# Designing a nanobody against a Nocardia SCO4402 family protein

The site on this SCO4402 family protein from Nocardia poses a problem of mixed chemistry. Its helices and loops display carboxylates, arginines and nonpolar side chains close together, and a binder that covers charged groups must compensate for the water it displaces.

Target sequence: MIENPEARNAVIDILGDLADPSFQQRVWVERRGDPNLIENLDEAVSDLFDLYLDNENIERYIGAVLRNSREAKIMADLADVLLPLYASLPPGTSDAAAIAMPEWSKVVETARAALRTFSDE

Starting nanobody: DVQLVESGGGLVQPGGSLRLSCAYSGSFYGRIDIDWYRQAPGKERELVAGILIRGSSYADSTNYADSVKGRFTISRDSAKNTVYLQMNSLKPEDTAVYYCNAKNILFPDAEDYWGQGTQVTVSS

A model of the two together, with the target as the first chain:
């Protein structure tokens, strides 16, 4: 039983955004999303690994946001790919430049793997 | 797997209206990215409108081809697992077979899902 299903749903939504390069291009780069929201790479990273999960304590969320250690492991794997790449970006790097990096494909692949893990029974 | 069934096509006079439906089965936690495409005889298939349903946390994201902006509206009823394309002020150049399409989010090398199509004919 998940104690915080709203946070779990939000994590799943962000994983979907990270798994979806067409969404990233349309919304983050071309700003064709909801004009009342700020939706970009910065917000995705902050929401996922500061607001909903703490990347240094991911296992503490088993039972609350995550079902089991398999989900915690794949989220840690995503953090291991995404956070160093994000931290390496020079100040002022646009989202267009960030998602065009060759390393970004690993972020997308790992987000897709996380979604598959979350969907398994 | 996602399955798609279009309906609502038909014959209509210029200036008339039709509403197309795309009934879908399947989604990933309520997330589904549905596009409407159309293909006229002898022409390439072209995007008409799209809707990304992002699950429960965010508003849907919609987009339209320039040729249909202001005339067509895409919407959904998630209780019925259906996406709609409301087509107003129809013109002869809107005549085509209309297809709905769903992106395959989980398996990036797999083909998109396509419906069988529904014919729209705008003629006096």
């Amino acid at each position: 039983m998940i104690e915080n299903p709203e946070a779990r749903n939000a994590v799943i939504d962000i994983l979907g955004d990270l798994a979806d390069p067409s969404f990233q291009q349309r919304v983050w780069v071309e700003r064709r999303g909801d004009p009342n929201l700020i939706e970009n790479l910065d917000e995705a990273v902050s929401d996922l690994f500061d607001l909903y999960l703490d990347n240094e304590n991911i296992e503490r969320y088993i039972g609350a946001v995550l079902r089991n250690s398999r989900e915690a492991k794949i989220m840690a794997d995503l953090a291991d790919v995404l956070l160093p790449l994000y931290a390496s970006l020079p100040p002022g790097t646009s989202d267009a430049a960030a998602i065009a990096m060759p390393e970004w494909s690993k972020v997308v692949e790992t987000a897709r793997a996380a979604l598959r893990t979350f969907s398994d029974e | 797997d996602v399955q798609l069934v279009e309906s609502g096509g038909g014959l209509v006079q210029p200036g008339g209206s039709l509403r197309l439906s795309c009934a879908y089965s399947g989604s990933f936690y309520g997330r589904i990215d549905i596009d409407w495409y159309r293909q006229a005889p002898g022409k390439e298939r072209e995007l008409v409108a799209g809707i990304l349903i992002r699950g429960s946390s965010y508003a849907d994201s919609t987009n339209y081809a320039d040729s249909v902006k202001g005339r067509f509206t895409i919407s959904r009823d998630s209780a019925k697992n259906t996406v709609y394309l409301q087509m107003n002020s129809l013109k002869p150049e809107d005549t085509a077979v209309y297809y709905c399409n769903a992106k395959n989010i989980l398996f990036p090398d797999a083909e998109d899902y396509w419906g069988q199509g529904t014919q729209v004919t705008v003629s006096s």

All structures and binding effects described here come from computer modelling, not from measurement. Numbering is sequential along each chain and follows no antibody scheme.

The starting binder uses all three of its loops. CDR1 reaches target Ile12, Asp17 and Asp20, CDR2 meets Asp13, Phe23 and Glu39, and CDR3 lies against Arg112, Leu115 and Arg116. Each design makes replacements in the best design so far.

Design 1. D33Y replaces a CDR1 aspartate near the like charge of target Asp20, and L106Y replaces a CDR3 leucine resting on target Leu115. The design ranks worse than the start and is dropped. No reliable binding geometry emerges, so the contacts cannot show which tyrosine is responsible.

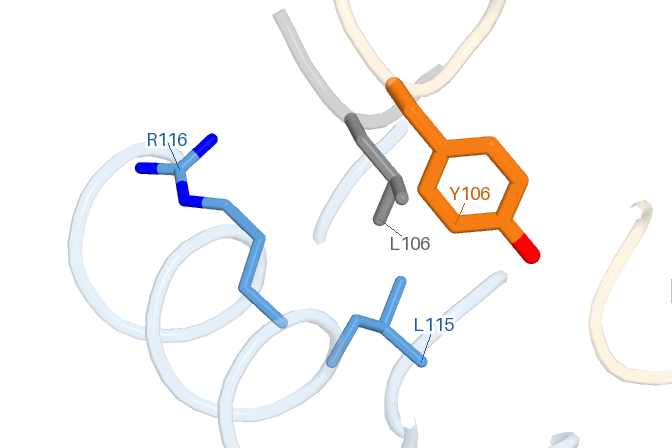
L106Y beside target Leu115 and Arg116, with the old side chain gray, the new one orange and target residues blue. These views use one predicted model apiece and draw its polar contacts as dashes; the description keeps to bonds found in a majority of the models.

Design 2. S57G removes the side chain of a CDR2 serine that hydrogen-bonds to target Asp13 through both hydroxyl and backbone. The replacement is predicted to be neutral, and the starting design stays. Gly57 makes no lasting contact, and CDR1 loses its hold on target Leu115 and Phe118, suggesting that these interactions are dispensable in this arrangement.

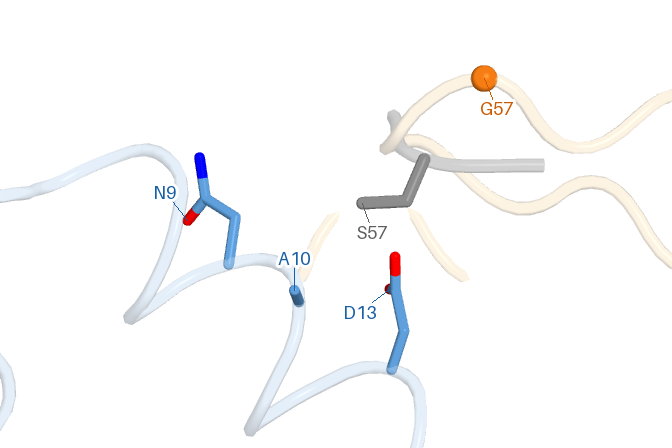
S57G with target Asn9, Ala10 and Asp13.

Design 3. Y29R replaces a CDR1 tyrosine that lies against target Ile12, Phe118 and Ser119 and hydrogen-bonds to the Phe118 backbone. The modelled interface improves greatly, making this the best design so far. Arg29 still touches Ile12 and now hydrogen-bonds to target Asn9. Elsewhere, CDR2 gains contacts with target Asp34 and Leu37, although some salt bridges are lost. Arginine may suit this spot by offering a nonpolar stem to the isoleucine and a polar tip to its surroundings.

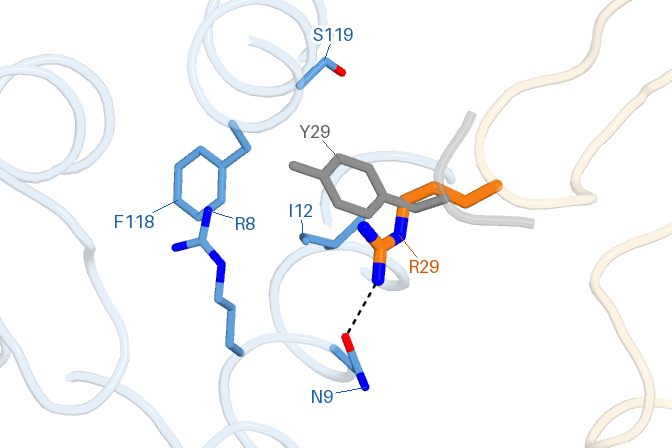
Y29R among target Asn9, Ile12, Phe118 and Ser119.

Design 4. R31K, R54H and I105M alter all three loops. Binder Arg31 contacts target Gly16 and pairs with Asp17, binder Arg54 touches target Phe23 and pairs with Glu39, and binder Ile105 covers target Ala19, Asp20 and Leu115. The combination ranks far worse than design 3. The binder cannot be placed with confidence; disrupted salt bridges are a plausible cause, but no single replacement can be blamed.

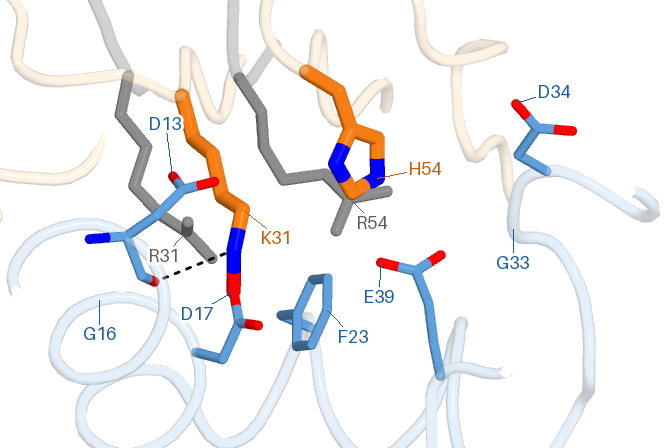
R31K and R54H near target Gly16, Asp17, Phe23 and Glu39.

Design 5. R54E reverses the charge of the CDR2 arginine that meets target Phe23 and Glu39. It is strongly disfavored by the calculation. No dependable complex is predicted, probably because a carboxylate facing Glu39 turns attraction into repulsion.

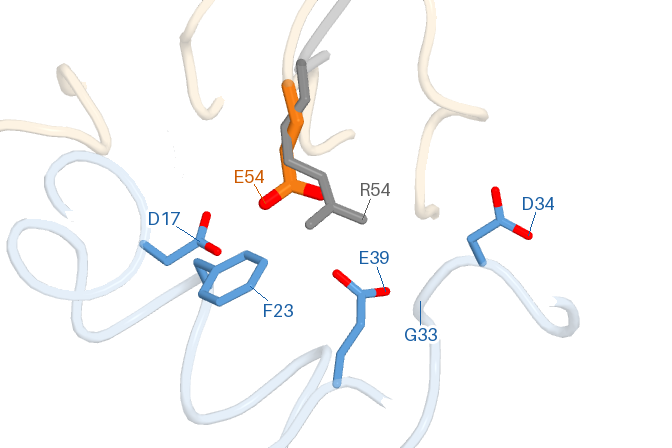
R54E laid onto the earlier pose, near target Asp17, Phe23 and Glu39.

Design 6. F28I, D33R and R54K come together. In CDR1, Phe28 rests on target Ile12, Leu115 and Ser119, while Asp33 sits near target Asp20 and pairs with Arg26; binder Arg54 meets target Phe23 and Glu39. The modelled interface deteriorates sharply relative to design 3, leaving no credible pose. Arginine at position 33 might exchange repulsion from Asp20 for repulsion from Arg26, though either other replacement could matter as much.

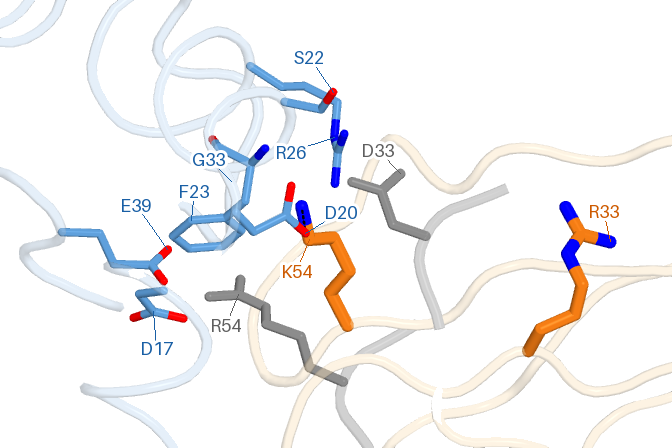
R54K and D33R with target Asp20, Phe23, Arg26 and Glu39.

Design 7. L52I changes a CDR2 leucine lying on target Phe23, and P108L changes a CDR3 proline that only grazes target Glu109 and Arg116. The pair ranks far better than design 3, and both are carried forward. The binder shifts, with Ile52 still on Phe23, Leu108 against target Ala19 and Arg112, and binder Arg31 hydrogen-bonding to the backbone of target Asp13. Better nonpolar fit at either position could explain the gain.

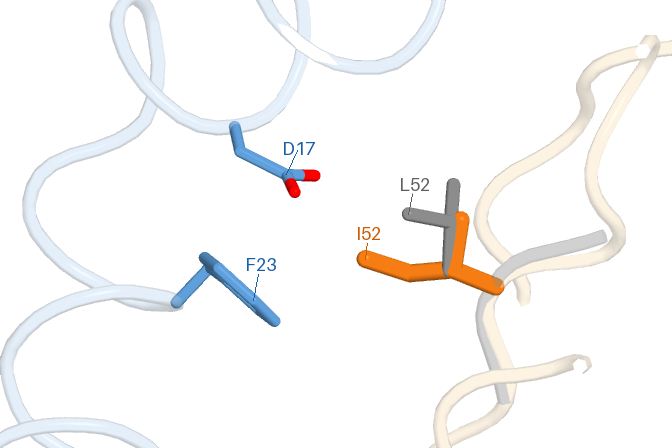
L52I beside target Asp17 and Phe23, with the old binder laid onto the new pose.

Design 8. K103R replaces a CDR3 lysine that touches target Asp20 and lies near the positive charge of target Arg26. The ranking hardly moves, so design 7 stays. Arg103 forms a salt bridge with Asp20, as does binder Arg31, but binder Phe28 leaves target Ile12, Leu115 and Phe118. The gains and losses may cancel.

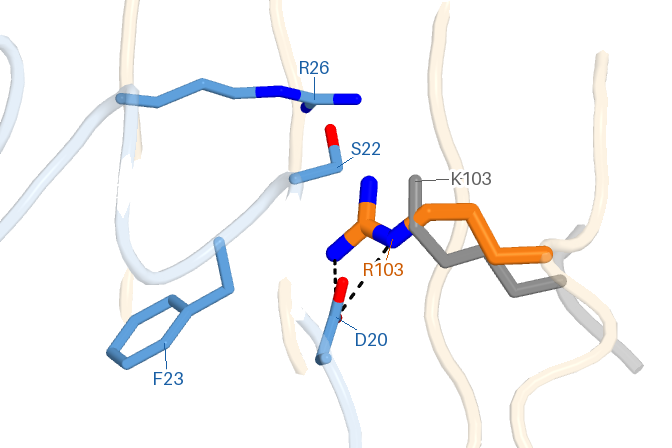
K103R with target Asp20, Ser22, Phe23 and Arg26.

Design 9. L108D puts a carboxylate where the CDR3 leucine contacts target Ala19 and Arg112. It is predicted to be highly deleterious and is not kept. Asp108 does pair with target Arg116, while binder Phe28 loses nonpolar contacts. The new salt bridge may be too little to repay the lost packing and the cost of taking a charge out of water.

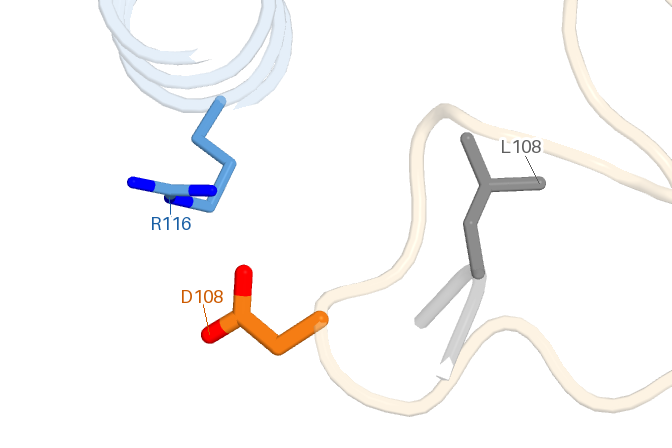
L108D and target Arg116, with the old binder laid onto the new pose.

Design 10. L108P restores the original proline in place of the leucine touching target Ala19 and Arg112. This ranks better than design 7 and becomes the best design so far. The binder shifts again: Pro108 merely brushes target Arg112 and Arg116, while Ile52 gains contact with target Arg26. Only L52I now separates the binder from design 3, so that replacement earns the credit for the earlier gain. Isoleucine's branching may fit better beside target Phe23, and proline may help by restraining CDR3.

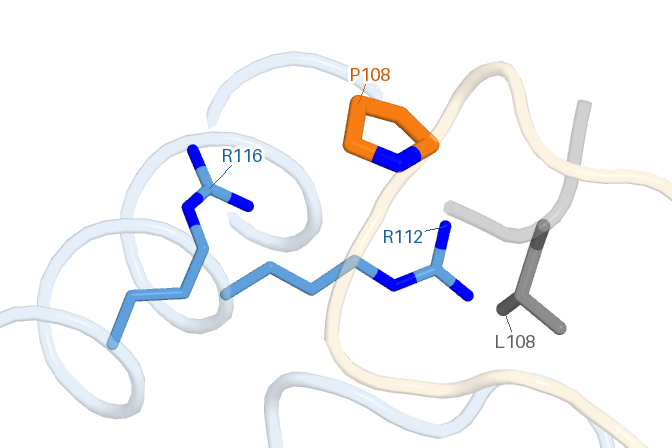
L108P near target Arg112 and Arg116, with the old binder laid onto the new pose.

Design 11. D35A removes a CDR1 salt bridge to target Arg26, A59V enlarges a CDR2 alanine that touches and hydrogen-bonds to target Asp34, and L106W enlarges the leucine contacting target Leu115 and Arg116. The calculation strongly disfavors the set relative to design 10. With no trustworthy pose, the lost charge pair and crowding by larger side chains both remain possible causes.

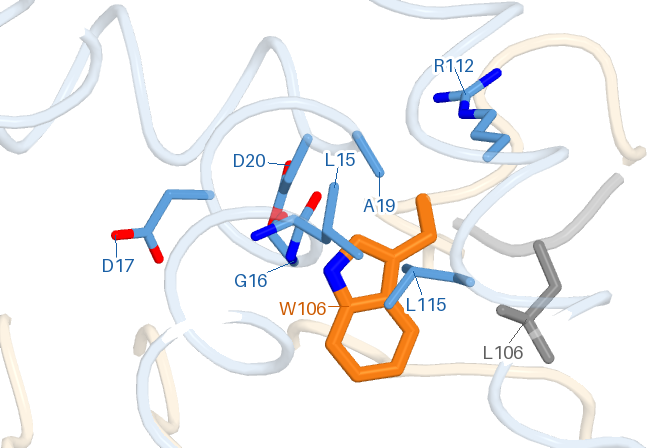
L106W laid onto the earlier pose, among target Gly16, Ala19, Arg112 and Leu115.

Design 12. Y58M and A59K in CDR2 accompany K103R in CDR3. Binder Tyr58 hydrogen-bonds to target Asp13 and touches Leu37, binder Ala59 contacts target Asp34, and binder Lys103 now only skims target Ser22. The modelled interface improves on design 10, and all three are carried forward. In a shifted pose, Met58 lies across target Ala10, Asp13 and Ile14, Lys59 rests on Leu37, and Arg103 pairs with target Asp20. Binder Arg29 and Arg31 gain salt bridges to target Asp120 and Asp20, respectively. Flexible packing along the helix and better charge pairing may both help, but their shares are unknown.

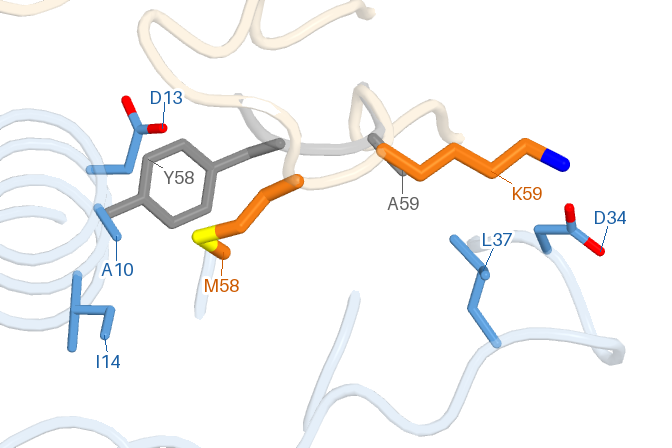
Y58M and A59K with target Ala10, Asp13, Ile14, Asp34 and Leu37, the old binder laid onto the new pose.

Design 13. R54T shortens the arginine that now leans on target Asp13 and bridges Asp17 and Glu39. The result ranks far worse than design 12. Thr54 scarcely reaches Asp13, and neighboring binder Gly55 and Ser56 lose their backbone hydrogen bonds to it. Together with R54E, this suggests that the position needs a long, positive side chain.

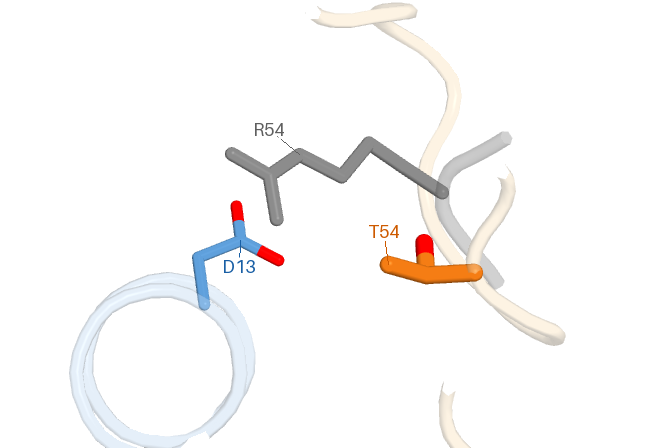
R54T and target Asp13, with the old binder laid onto the new pose.

Design 14. S56Q, S57A and I105V are combined. Binder Ser56 touches target Asn9 and Ala10 and hydrogen-bonds to Asp13; binder Ser57 hydrogen-bonds to target Glu6; binder Ile105 contacts target Gly16, Asp20 and Arg112. The modelled interface deteriorates greatly, and design 12 stays. Gln56 finds no stable partner, Ala57 moves against Asn9 and Ala10, and Val105 touches target Ala19 and Asp20. Losing the serines' hydrogen bonds is a plausible cause.

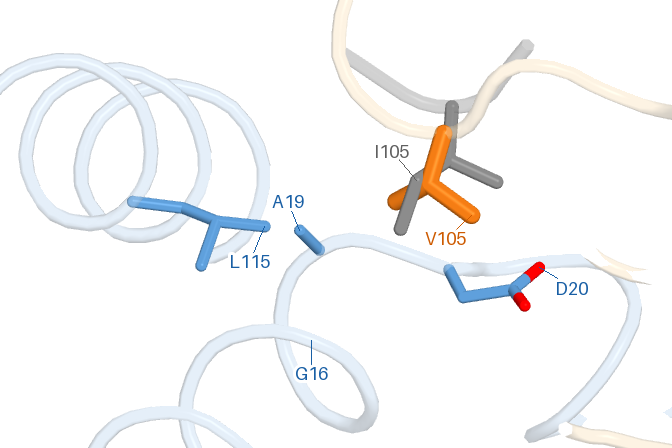
I105V with target Gly16, Ala19, Asp20 and Leu115.

Design 15. I105V alone trims the CDR3 isoleucine that covers target Gly16 and Asp20 and bonds through its backbone to Arg112. The predicted effect is neutral, and the replacement is not kept. Val105 retains the backbone bond and the Asp20 contact, exchanging Gly16 for target Ala19. This points to S56Q, S57A or both as the source of the loss in design 14.

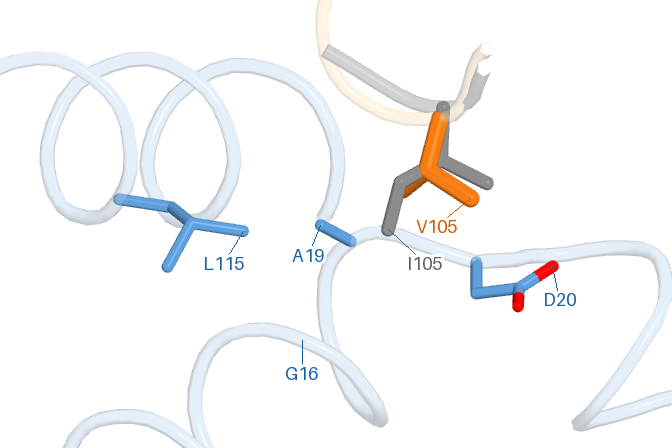
I105V alone, beside target Gly16, Ala19, Asp20 and Leu115.

Design 16. R31T replaces the CDR1 arginine that lies over target Gly16 and pairs with Asp17 and Asp20. Against design 12, it is heavily disfavored by the calculation. Thr31 holds no consistent contact, and binder Arg54 turns toward Asp20, giving up target Glu39. Threonine presumably lacks the reach and charge that these aspartates require.

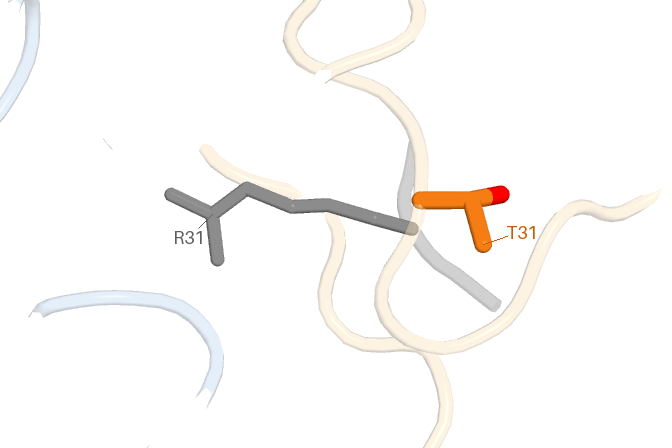
R31T with the old binder laid onto the new pose and no target residue close enough to draw.

Design 17. G30E, R31S and L106N change CDR1 and CDR3. Binder Gly30 lightly touches target Ile12, Leu115 and Ser119, binder Arg31 bridges target Asp17 and Asp20, and binder Leu106 rests on target Leu115 and Arg116. The design ranks far worse than design 12 and yields no convincing pose. Losing Arg31 could be enough, given R31T, although polar groups beside Leu115 may add to the cost.

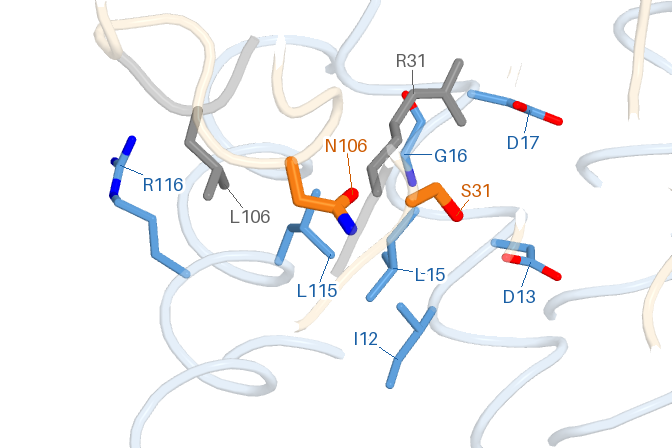
R31S and L106N laid onto the earlier pose, near target Gly16, Asp17, Leu115 and Arg116.

Design 18. R103V replaces the CDR3 arginine that pairs with target Asp20 close to target Arg26. It is predicted to be strongly deleterious relative to design 12. Val103 has no persistent partner, and the losses extend to binder Arg29's salt bridge and to CDR2 contacts. Since lysine and arginine rank alike in design 8, length and positive charge probably matter more than arginine itself.

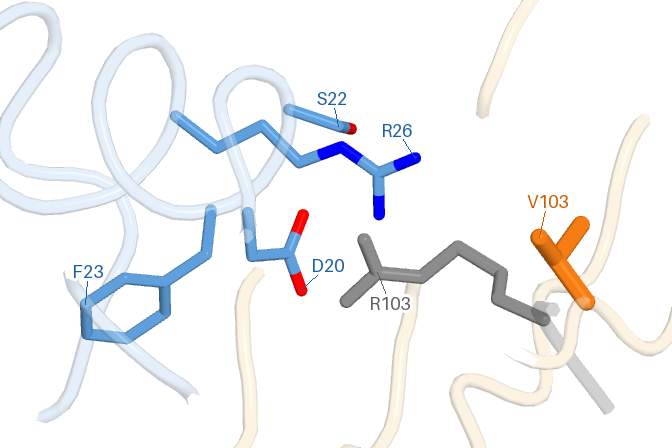
R103V with target Asp20, Ser22, Phe23 and Arg26.

The best design overall is design 12, carrying Y29R, L52I, Y58M, A59K and K103R. It ranks far better than the start, and its interface is predicted with confidence.

Final nanobody: DVQLVESGGGLVQPGGSLRLSCAYSGSFRGRIDIDWYRQAPGKERELVAGIIIRGSSMKDSTNYADSVKGRFTISRDSAKNTVYLQMNSLKPEDTAVYYCNARNILFPDAEDYWGQGTQVTVSS

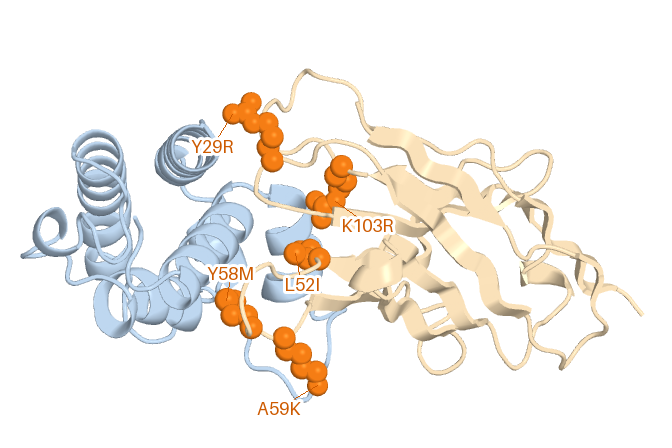
The whole final complex, with the target pale blue, the binder pale orange and side chains that differ from the start as orange spheres.

For this target, the predictions favor long, positive side chains facing the acidic patch of Asp17, Asp20 and Glu39. Binder Arg31, Arg54 and Arg103 supply these, one from each loop, and a short, uncharged replacement at any of them ranks far worse. Arginine is also favored over tyrosine at binder position 29, where it ends up paired with target Asp120.

Around these charges, the predictions favor binder Ile52 against target Phe23 and proline at binder position 108, while position 105 accepts isoleucine or valine. Binder Met58 and Lys59 are supported only as a group with Arg103. In the final pose, binder Ser56 and Ser57 offer small hydrogen-bonding groups to target Asp13 and Glu6, and binder Leu106 covers target Leu115 and Arg116, although their individual worth there is untested.

The calculations argue against removing the central positive charges, placing a carboxylate at binder position 54 or 108, or replacing Ser56 and Ser57 together. They also caution against judging a replacement by one new salt bridge, which can come with lost contacts elsewhere in the interface.